Scientist: How does a small binder grip a site where greasy side chains and exposed backbone lie among charges of both signs? The target is a DUF6966 domain-containing protein from Tessaracoccus: MTNDQDVQARTASFLAHAREVEAILQEAGEVKWLQWISRAIADVEASRVAGFELVLAGFRGGMGSFNDFVIHPLNGHTVTRDAVEQVNDRLRREASAAVADARFVTRALGR

The starting 78-residue minibinder is: MSLMKKKLKSMSKEELIEEYKPLRKIAPYEGDISLEDIKKLLDSGDPEDTESVRQILYLKAKRYKKRLKREKKKKKKQ

Here is the predicted structure of the unmutated complex.
Amino acid sequence: MTNDQDVQARTASFLAHAREVEAILQEAGEVKWLQWISRAIADVEASRVAGFELVLAGFRGGMGSFNDFVIHPLNGHTVTRDAVEQVNDRLRREASAAVADARFVTRALGR
Amino acid sequence: MSLMKKKLKSMSKEELIEEYKPLRKIAPYEGDISLEDIKKLLDSGDPEDTESVRQILYLKAKRYKKRLKREKKKKKKQ
């Protein structure tokens, strides 16, 4: 998928998913990963491809990357124990969708 | 209930500590609860604290399993 309409559609999809990730992290009181996703959103809203690359970089890392991150009250997050599994499942689903969109767009732009 | 959740429920305080050590070392995250604080929670004797420890162990173990899958995929591409 290589035309401007497909890139525009996947960029809009990326932002919808990234904003859901941002909302989850904000509600949980997470500071570090909130700053990360908010910066990526701001970059993409400004038409900077660096925002997609920032999200992808969070998933390419090893130990201590976003892949290892867990929302839990024992980690200082604002979440009830009953909600922990659902919140983490939702976080992972939305983040994976944003990553898929970011991969599509960066590949379409030759990056 | 998953097999991992069943296993964690059957573990003693000592077994939970030993299960957490490698997960904390292998998949560290800034802000992760320390081993010292895990021990304090388990020593409190409060069943809700023990259940919170089981819960975070479960979540971290899931992240570790996904890391192993990604590492196997990278190996196969090489």

Colleague: It begins with its fourth helix and a loop against the target's stretch from Met63 to Asn75, reaching across to the helix bearing target Arg81 and Asp89. Every structure and binding change here is a computational prediction, not an observation.

Scientist: Taking that binder as the baseline, say whether Glu51Phe + Gln55Arg raises binding.

Colleague: It doesn't; predicted binding falls sharply, and no reliable pose emerges. Binder Glu51 only grazed the target, but Gln55 hydrogen-bonded to target His72 and the Arg81 backbone. An arginine there may crowd or repel Arg81, though the phenylalanine could share the blame.

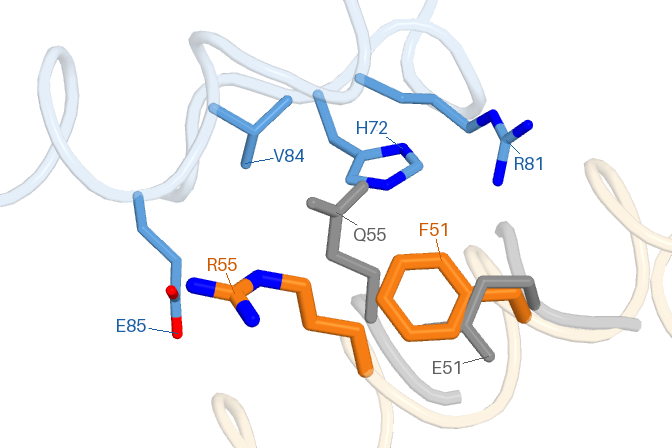
Gln55Arg + Glu51Phe overlaid on the earlier pose near target His72 and Arg81, with old side chains gray, new ones orange and target residues blue. Here and below, any dashes link polar atoms that lie close in one sampled model; some don't hold up in repeat predictions, and the text doesn't count them.

Scientist: Does Ser52Asp + Gln55Ser retain less affinity than the baseline?

Colleague: No, it is predicted to hold more, and becomes the baseline. Binder Asp52 turns a hydrogen bond with target Arg81 into a salt bridge. The shorter Ser55 leaves target Val84 but still bonds to His72, while binder Lys60 gains contact with target Asp68 and Val70. Either substitution could be responsible.

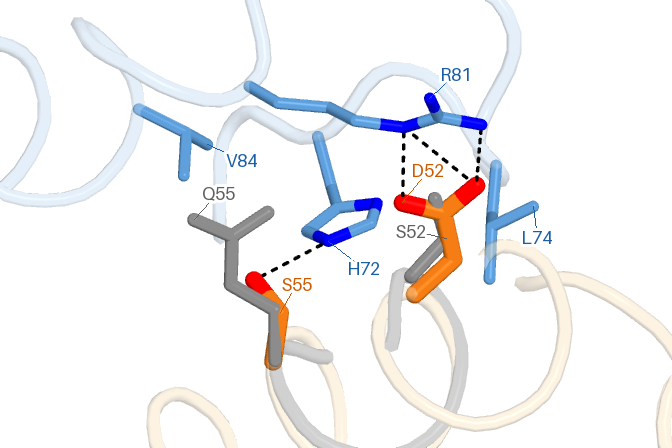
Ser52Asp + Gln55Ser beside target His72, Leu74 and Arg81.

Scientist: Would Arg63Val + Arg67Ile hurt how the binder sticks?

Colleague: Yes, it's predicted to hurt badly. Binder Arg63 hydrogen-bonded to the backbone of target Asn67, and binder Arg67 paired with target Asp68. Nonpolar side chains can do neither, which probably explains the loss.

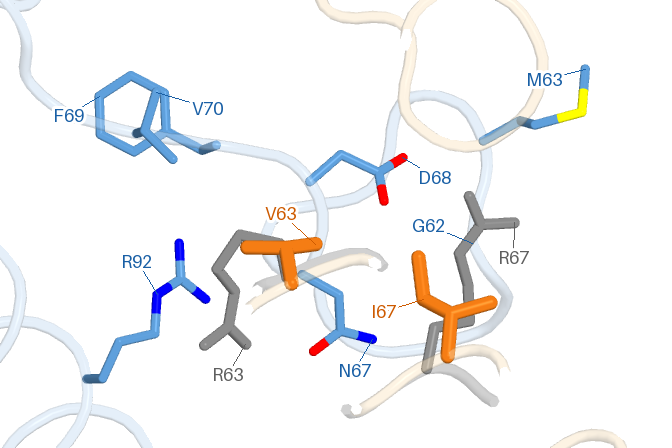
Arg63Val + Arg67Ile near target Asn67, Asp68 and Arg92.

Scientist: Would Tyr29Glu + Asp52Phe be a step backward?

Colleague: Yes, modelled binding worsens greatly, with no dependable pose. Binder Tyr29, in the loop, bonded to target Glu30 and lay against Trp33 and Phe69; glutamate would bring like charges together and remove the ring. Phe52 also cannot form a salt bridge with target Arg81.

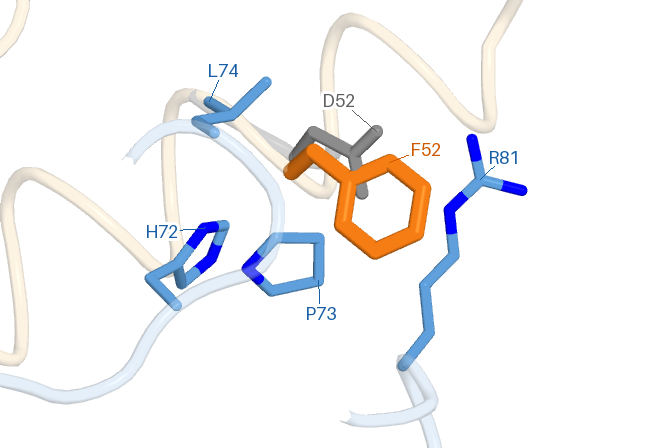
Asp52Phe overlaid on the earlier pose near target Leu74 and Arg81.

Scientist: Suppose someone swapped in Tyr29Trp + Arg67Phe. Would that be an upgrade?

Colleague: No, a predicted downgrade. Binder Trp29 still meets target Phe69 but loses the hydrogen bond to Glu30. Binder Phe67 rests on target Gly62 and Met63, without the Asp68 salt bridge. Aromatic packing seems a poor trade for these polar links.

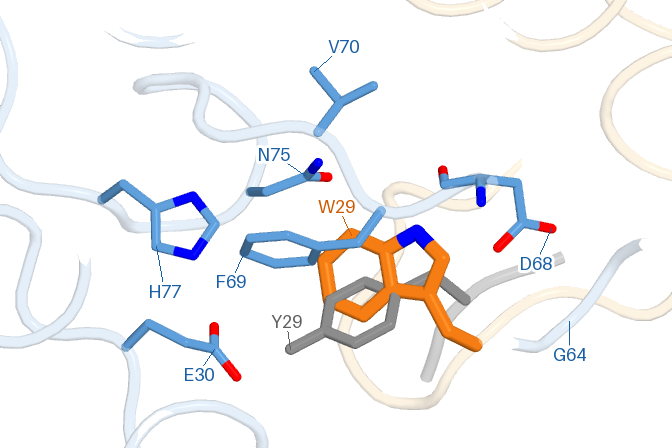
Tyr29Trp among target Glu30, Phe69 and Asn75.

Scientist: Say whether Asp52Ser + Ile56Tyr raises binding.

Colleague: It doesn't; computed binding is flat, so the baseline stays. Binder Ser52 gives up the salt bridge to target Arg81, while Tyr56 keeps isoleucine's contacts with target His72 and Leu74 and adds Val70. The extra packing may offset the lost charge pair.

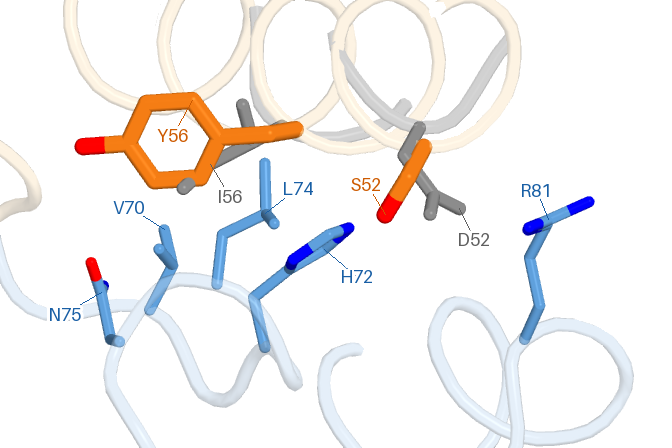
Ile56Tyr + Asp52Ser beside target Val70, His72, Leu74 and Arg81.

Scientist: Does Lys62Glu + Arg63Lys retain less affinity?

Colleague: Yes, far less in the prediction. Binder Lys63 preserves the bond to the backbone of target Asn67, but Glu62 loses lysine's salt bridge to target Asp89 and may repel it. Binder Lys60 also comes away from the target.

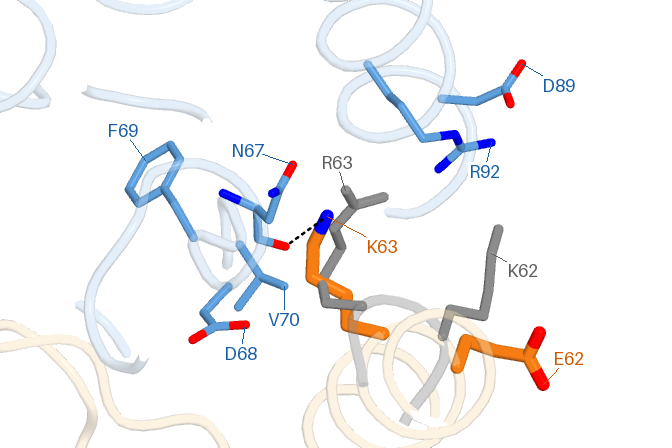
Arg63Lys + Lys62Glu near target Asn67, Asp89 and Arg92.

Scientist: Would Leu59Tyr + Lys62Asn hurt binding?

Colleague: No, the model suggests no real effect, and neither is kept. Binder Tyr59 stays on target Val70 and trades Asn88 for Val84 and Glu85. Binder Asn62 drops the bridge to target Asp89, so that pair looks dispensable here, unless the tyrosine compensates.

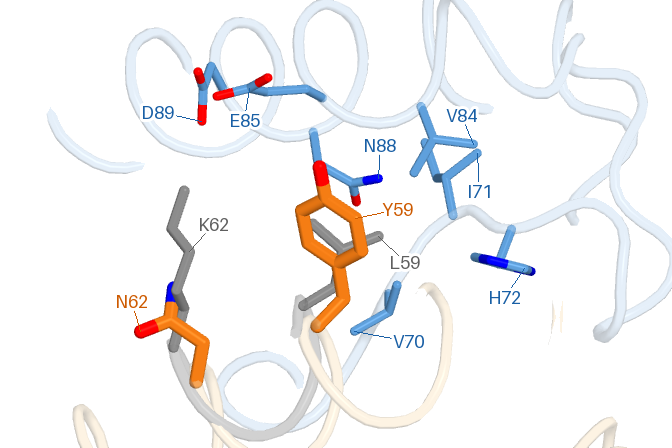
Leu59Tyr + Lys62Asn near target Val70, Val84 and Asp89.

Scientist: Would Asp32Ala + Glu48Leu be a step backward?

Colleague: Yes, a large one by prediction. Binder Ala32 loses a hydrogen bond to target Asn75, and Leu48 loses a salt bridge to target Arg81. The Asn75 bond also vanished in the previous variant without a net cost, so I suspect the missing Glu48 more.

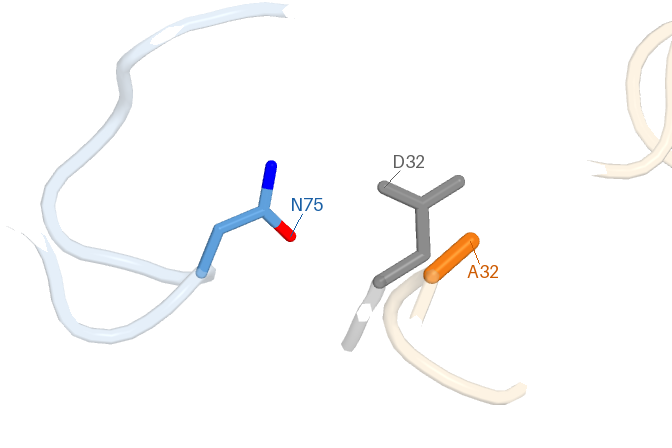
Asp32Ala next to target Asn75.

Scientist: Suppose someone swapped in Glu48Phe + Leu59Lys. Is that an upgrade?

Colleague: No, a steep predicted downgrade, and the pose becomes uncertain. Again the binder loses Glu48's pairing with target Arg81. Lysine also puts a charge where binder Leu59 nestled against target Val70 and Asn88, and burying that charge would likely be costly.

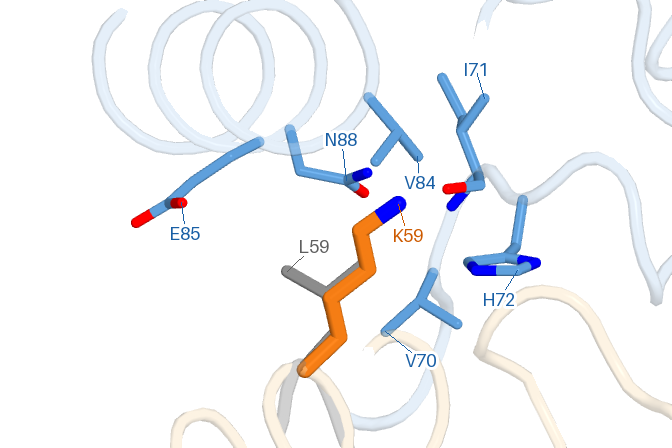
Leu59Lys overlaid on the earlier pose near target Val70, Val84 and Asn88.

Scientist: Say whether Ile26Glu + Arg70Tyr raises binding.

Colleague: It doesn't; predicted binding is level, and the baseline stands. Binder residue 26 only brushes target Met63 either way. Binder Arg70 skimmed target Phe59 and Asn67, and tyrosine finds no lasting partner. Both positions appear peripheral.

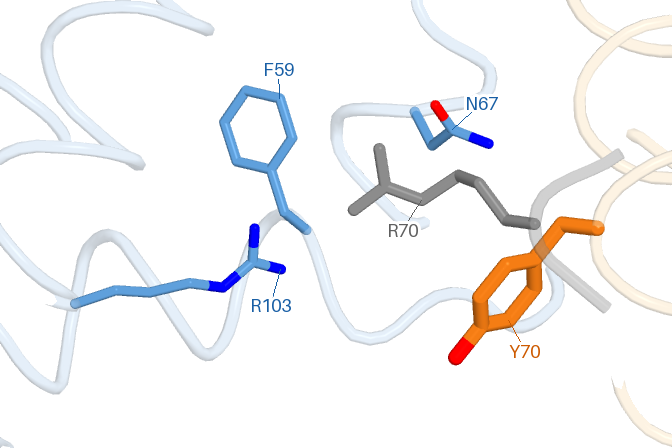
Arg70Tyr near target Phe59, Asn67 and Arg103.

Scientist: Does Ile33Val + Ile56Leu retain less affinity?

Colleague: No, it is expected to hold more, and takes over as the baseline. Binder Val33 and Leu56 both keep packing against target Leu74, and their backbone-mediated bonds to Asn75 and His72 persist. Binder Tyr29 shifts from target Trp33 toward Glu30 and Asn75. A subtly better fit is plausible, but the contacts don't settle it.

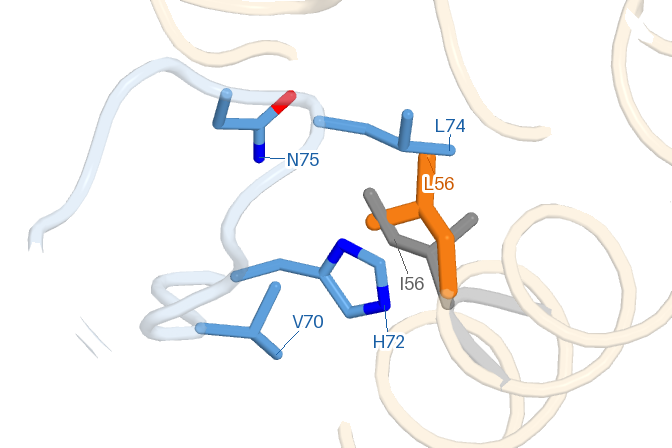
Ile56Leu beside target His72 and Leu74.

Scientist: Would Asp32Met + Ser55Ile hurt binding?

Colleague: Yes, it's predicted to hurt severely. Binder residue 32 hardly reaches target Asn75 before or after. Binder Ile55 gains contact with target Val84 but cannot hydrogen-bond to His72 as serine and glutamine did. That may be the cost, along with binder Tyr29 leaving target Glu30.

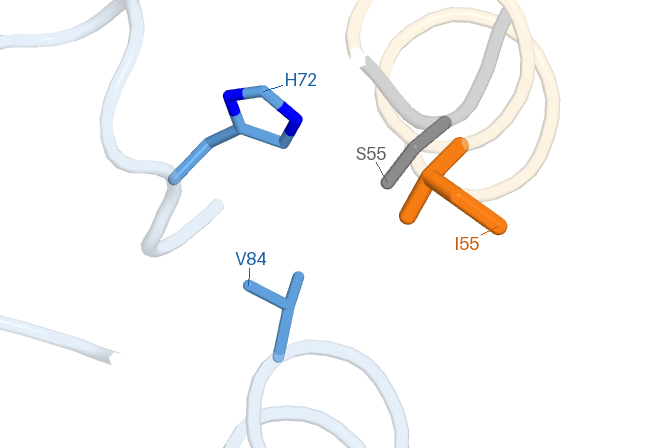
Ser55Ile near target His72 and Val84.

Scientist: Would Ile26Val + Arg63Asn be a step backward?

Colleague: No, a predicted step forward, and the new baseline. Binder Val26 remains at the fringe. Binder Asn63 hydrogen-bonds to the backbone of target Phe69 instead of Asn67, and removes a positive charge from beside target Arg92. That pairing of a backbone bond with less repulsion is the likely benefit, though it isn't isolated.

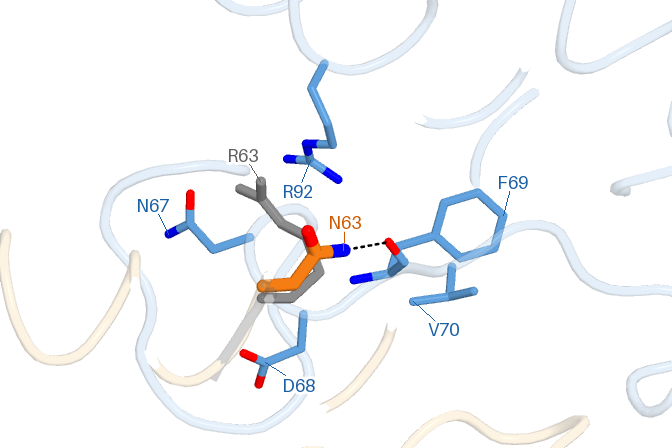
Arg63Asn near target Asn67, Phe69 and Arg92.

Scientist: Suppose someone swapped in Glu48Trp + Asn63Tyr. Would that be an upgrade?

Colleague: No, a major downgrade in the model. Binder Trp48 lies against target Arg81 without a salt bridge. Binder Tyr63 abandons the backbone of target Phe69 for Asn88, Asp89 and Arg92. Those new contacts apparently can't repay the losses.

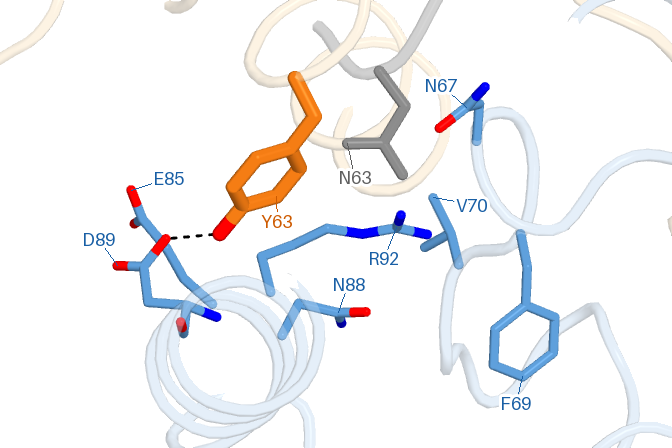
Asn63Tyr near target Phe69, Asp89 and Arg92.

Scientist: Say whether Lys5His + Lys60Gln raises binding.

Colleague: It doesn't; it lowers predicted binding substantially. Binder His5, on the first helix, loses the salt bridge to target Glu85, and Gln60 scarcely reaches target Val70, where lysine's long chain rested. The Leu59Tyr + Lys62Asn variant tolerated losing that bridge, so position 60 may matter more.

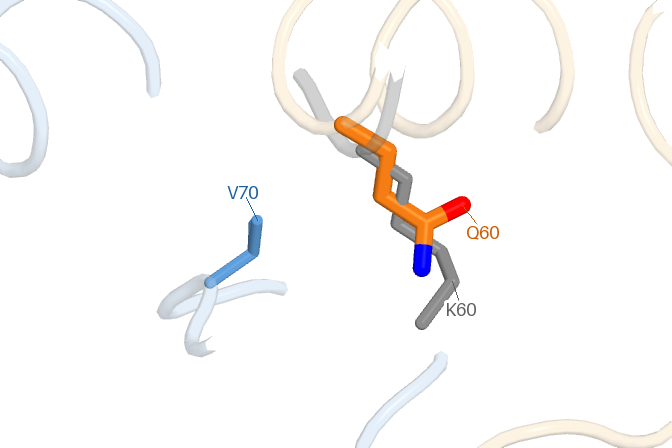
Lys60Gln next to target Val70.

Scientist: Does Glu30Asp + Glu71Ala retain less affinity?

Colleague: No, about the same by prediction, so the baseline is unchanged. Binder Glu30 and Glu71 only grazed target Lys32 and Gly62, respectively. Their replacements make no stable contact, and there was probably little to lose.

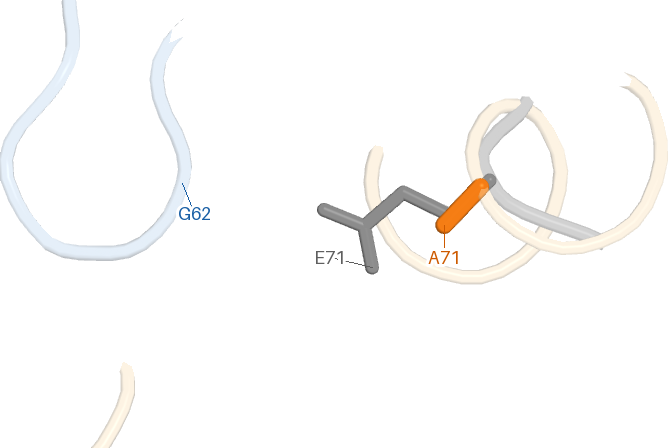
Glu71Ala near target Gly62.

Scientist: Would Val33Asn + Leu41Tyr hurt binding?

Colleague: Yes, it's predicted to hurt. Binder Asn33 and Tyr41, on the third helix, both still touch target Leu74, but residue 33 swaps its bond to Asn75 for one to the Leu74 backbone. That leucine may prefer purely aliphatic neighbors at these positions.

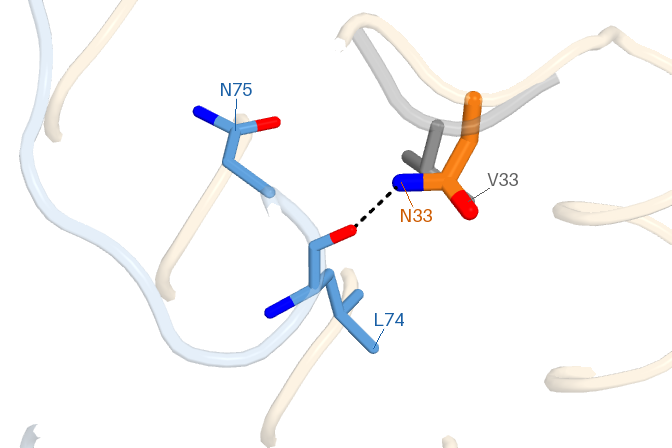
Val33Asn beside target Leu74 and Asn75.

Scientist: Which design comes out best overall?

Colleague: The one carrying Ile26Val + Ile33Val + Ser52Asp + Gln55Ser + Ile56Leu + Arg63Asn. It is predicted to bind far better than the start, with a confidently modelled interface. Its sequence is: MSLMKKKLKSMSKEELIEEYKPLRKVAPYEGDVSLEDIKKLLDSGDPEDTEDVRSLLYLKAKNYKKRLKREKKKKKKQ

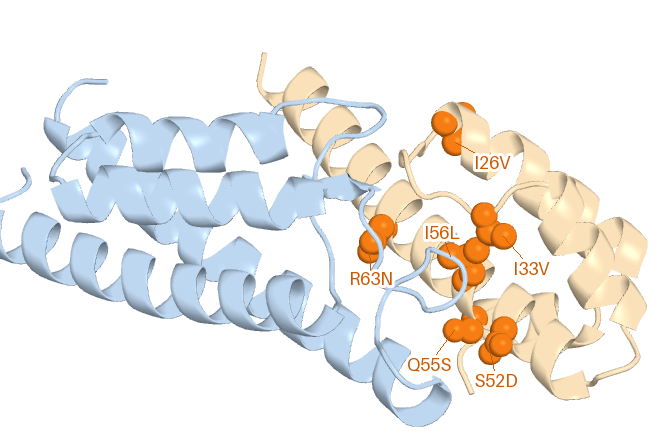
The final complex, with the target pale blue, the binder pale orange and side chains that differ from the start as orange spheres.

Scientist: So what does this target want from a binder?

Colleague: With substitutions always paired, individual roles are inferred. The predictions favor aliphatic residues at binder positions 33, 41 and 56 around target Leu74, with Leu59 and Lys60 against target Val70. They favor acids facing target Arg81, especially binder Glu48, supported by Asp52. Small polar side chains suit binder 55, bonding to target His72, and binder 63, bonding to the backbone of target Phe69. Binder Tyr29 and Arg67 look worth keeping for target Glu30 and Asp68, while binder 26, 30, 70 and 71 seem tolerant.

The predictions argue against acids at binder 29 or 62, where they would face target acids, and against positive charge at 55 or 59. Most consistently, they disfavor replacing the polar partners at binder 48, 55, 63 and 67 with hydrophobic bulk.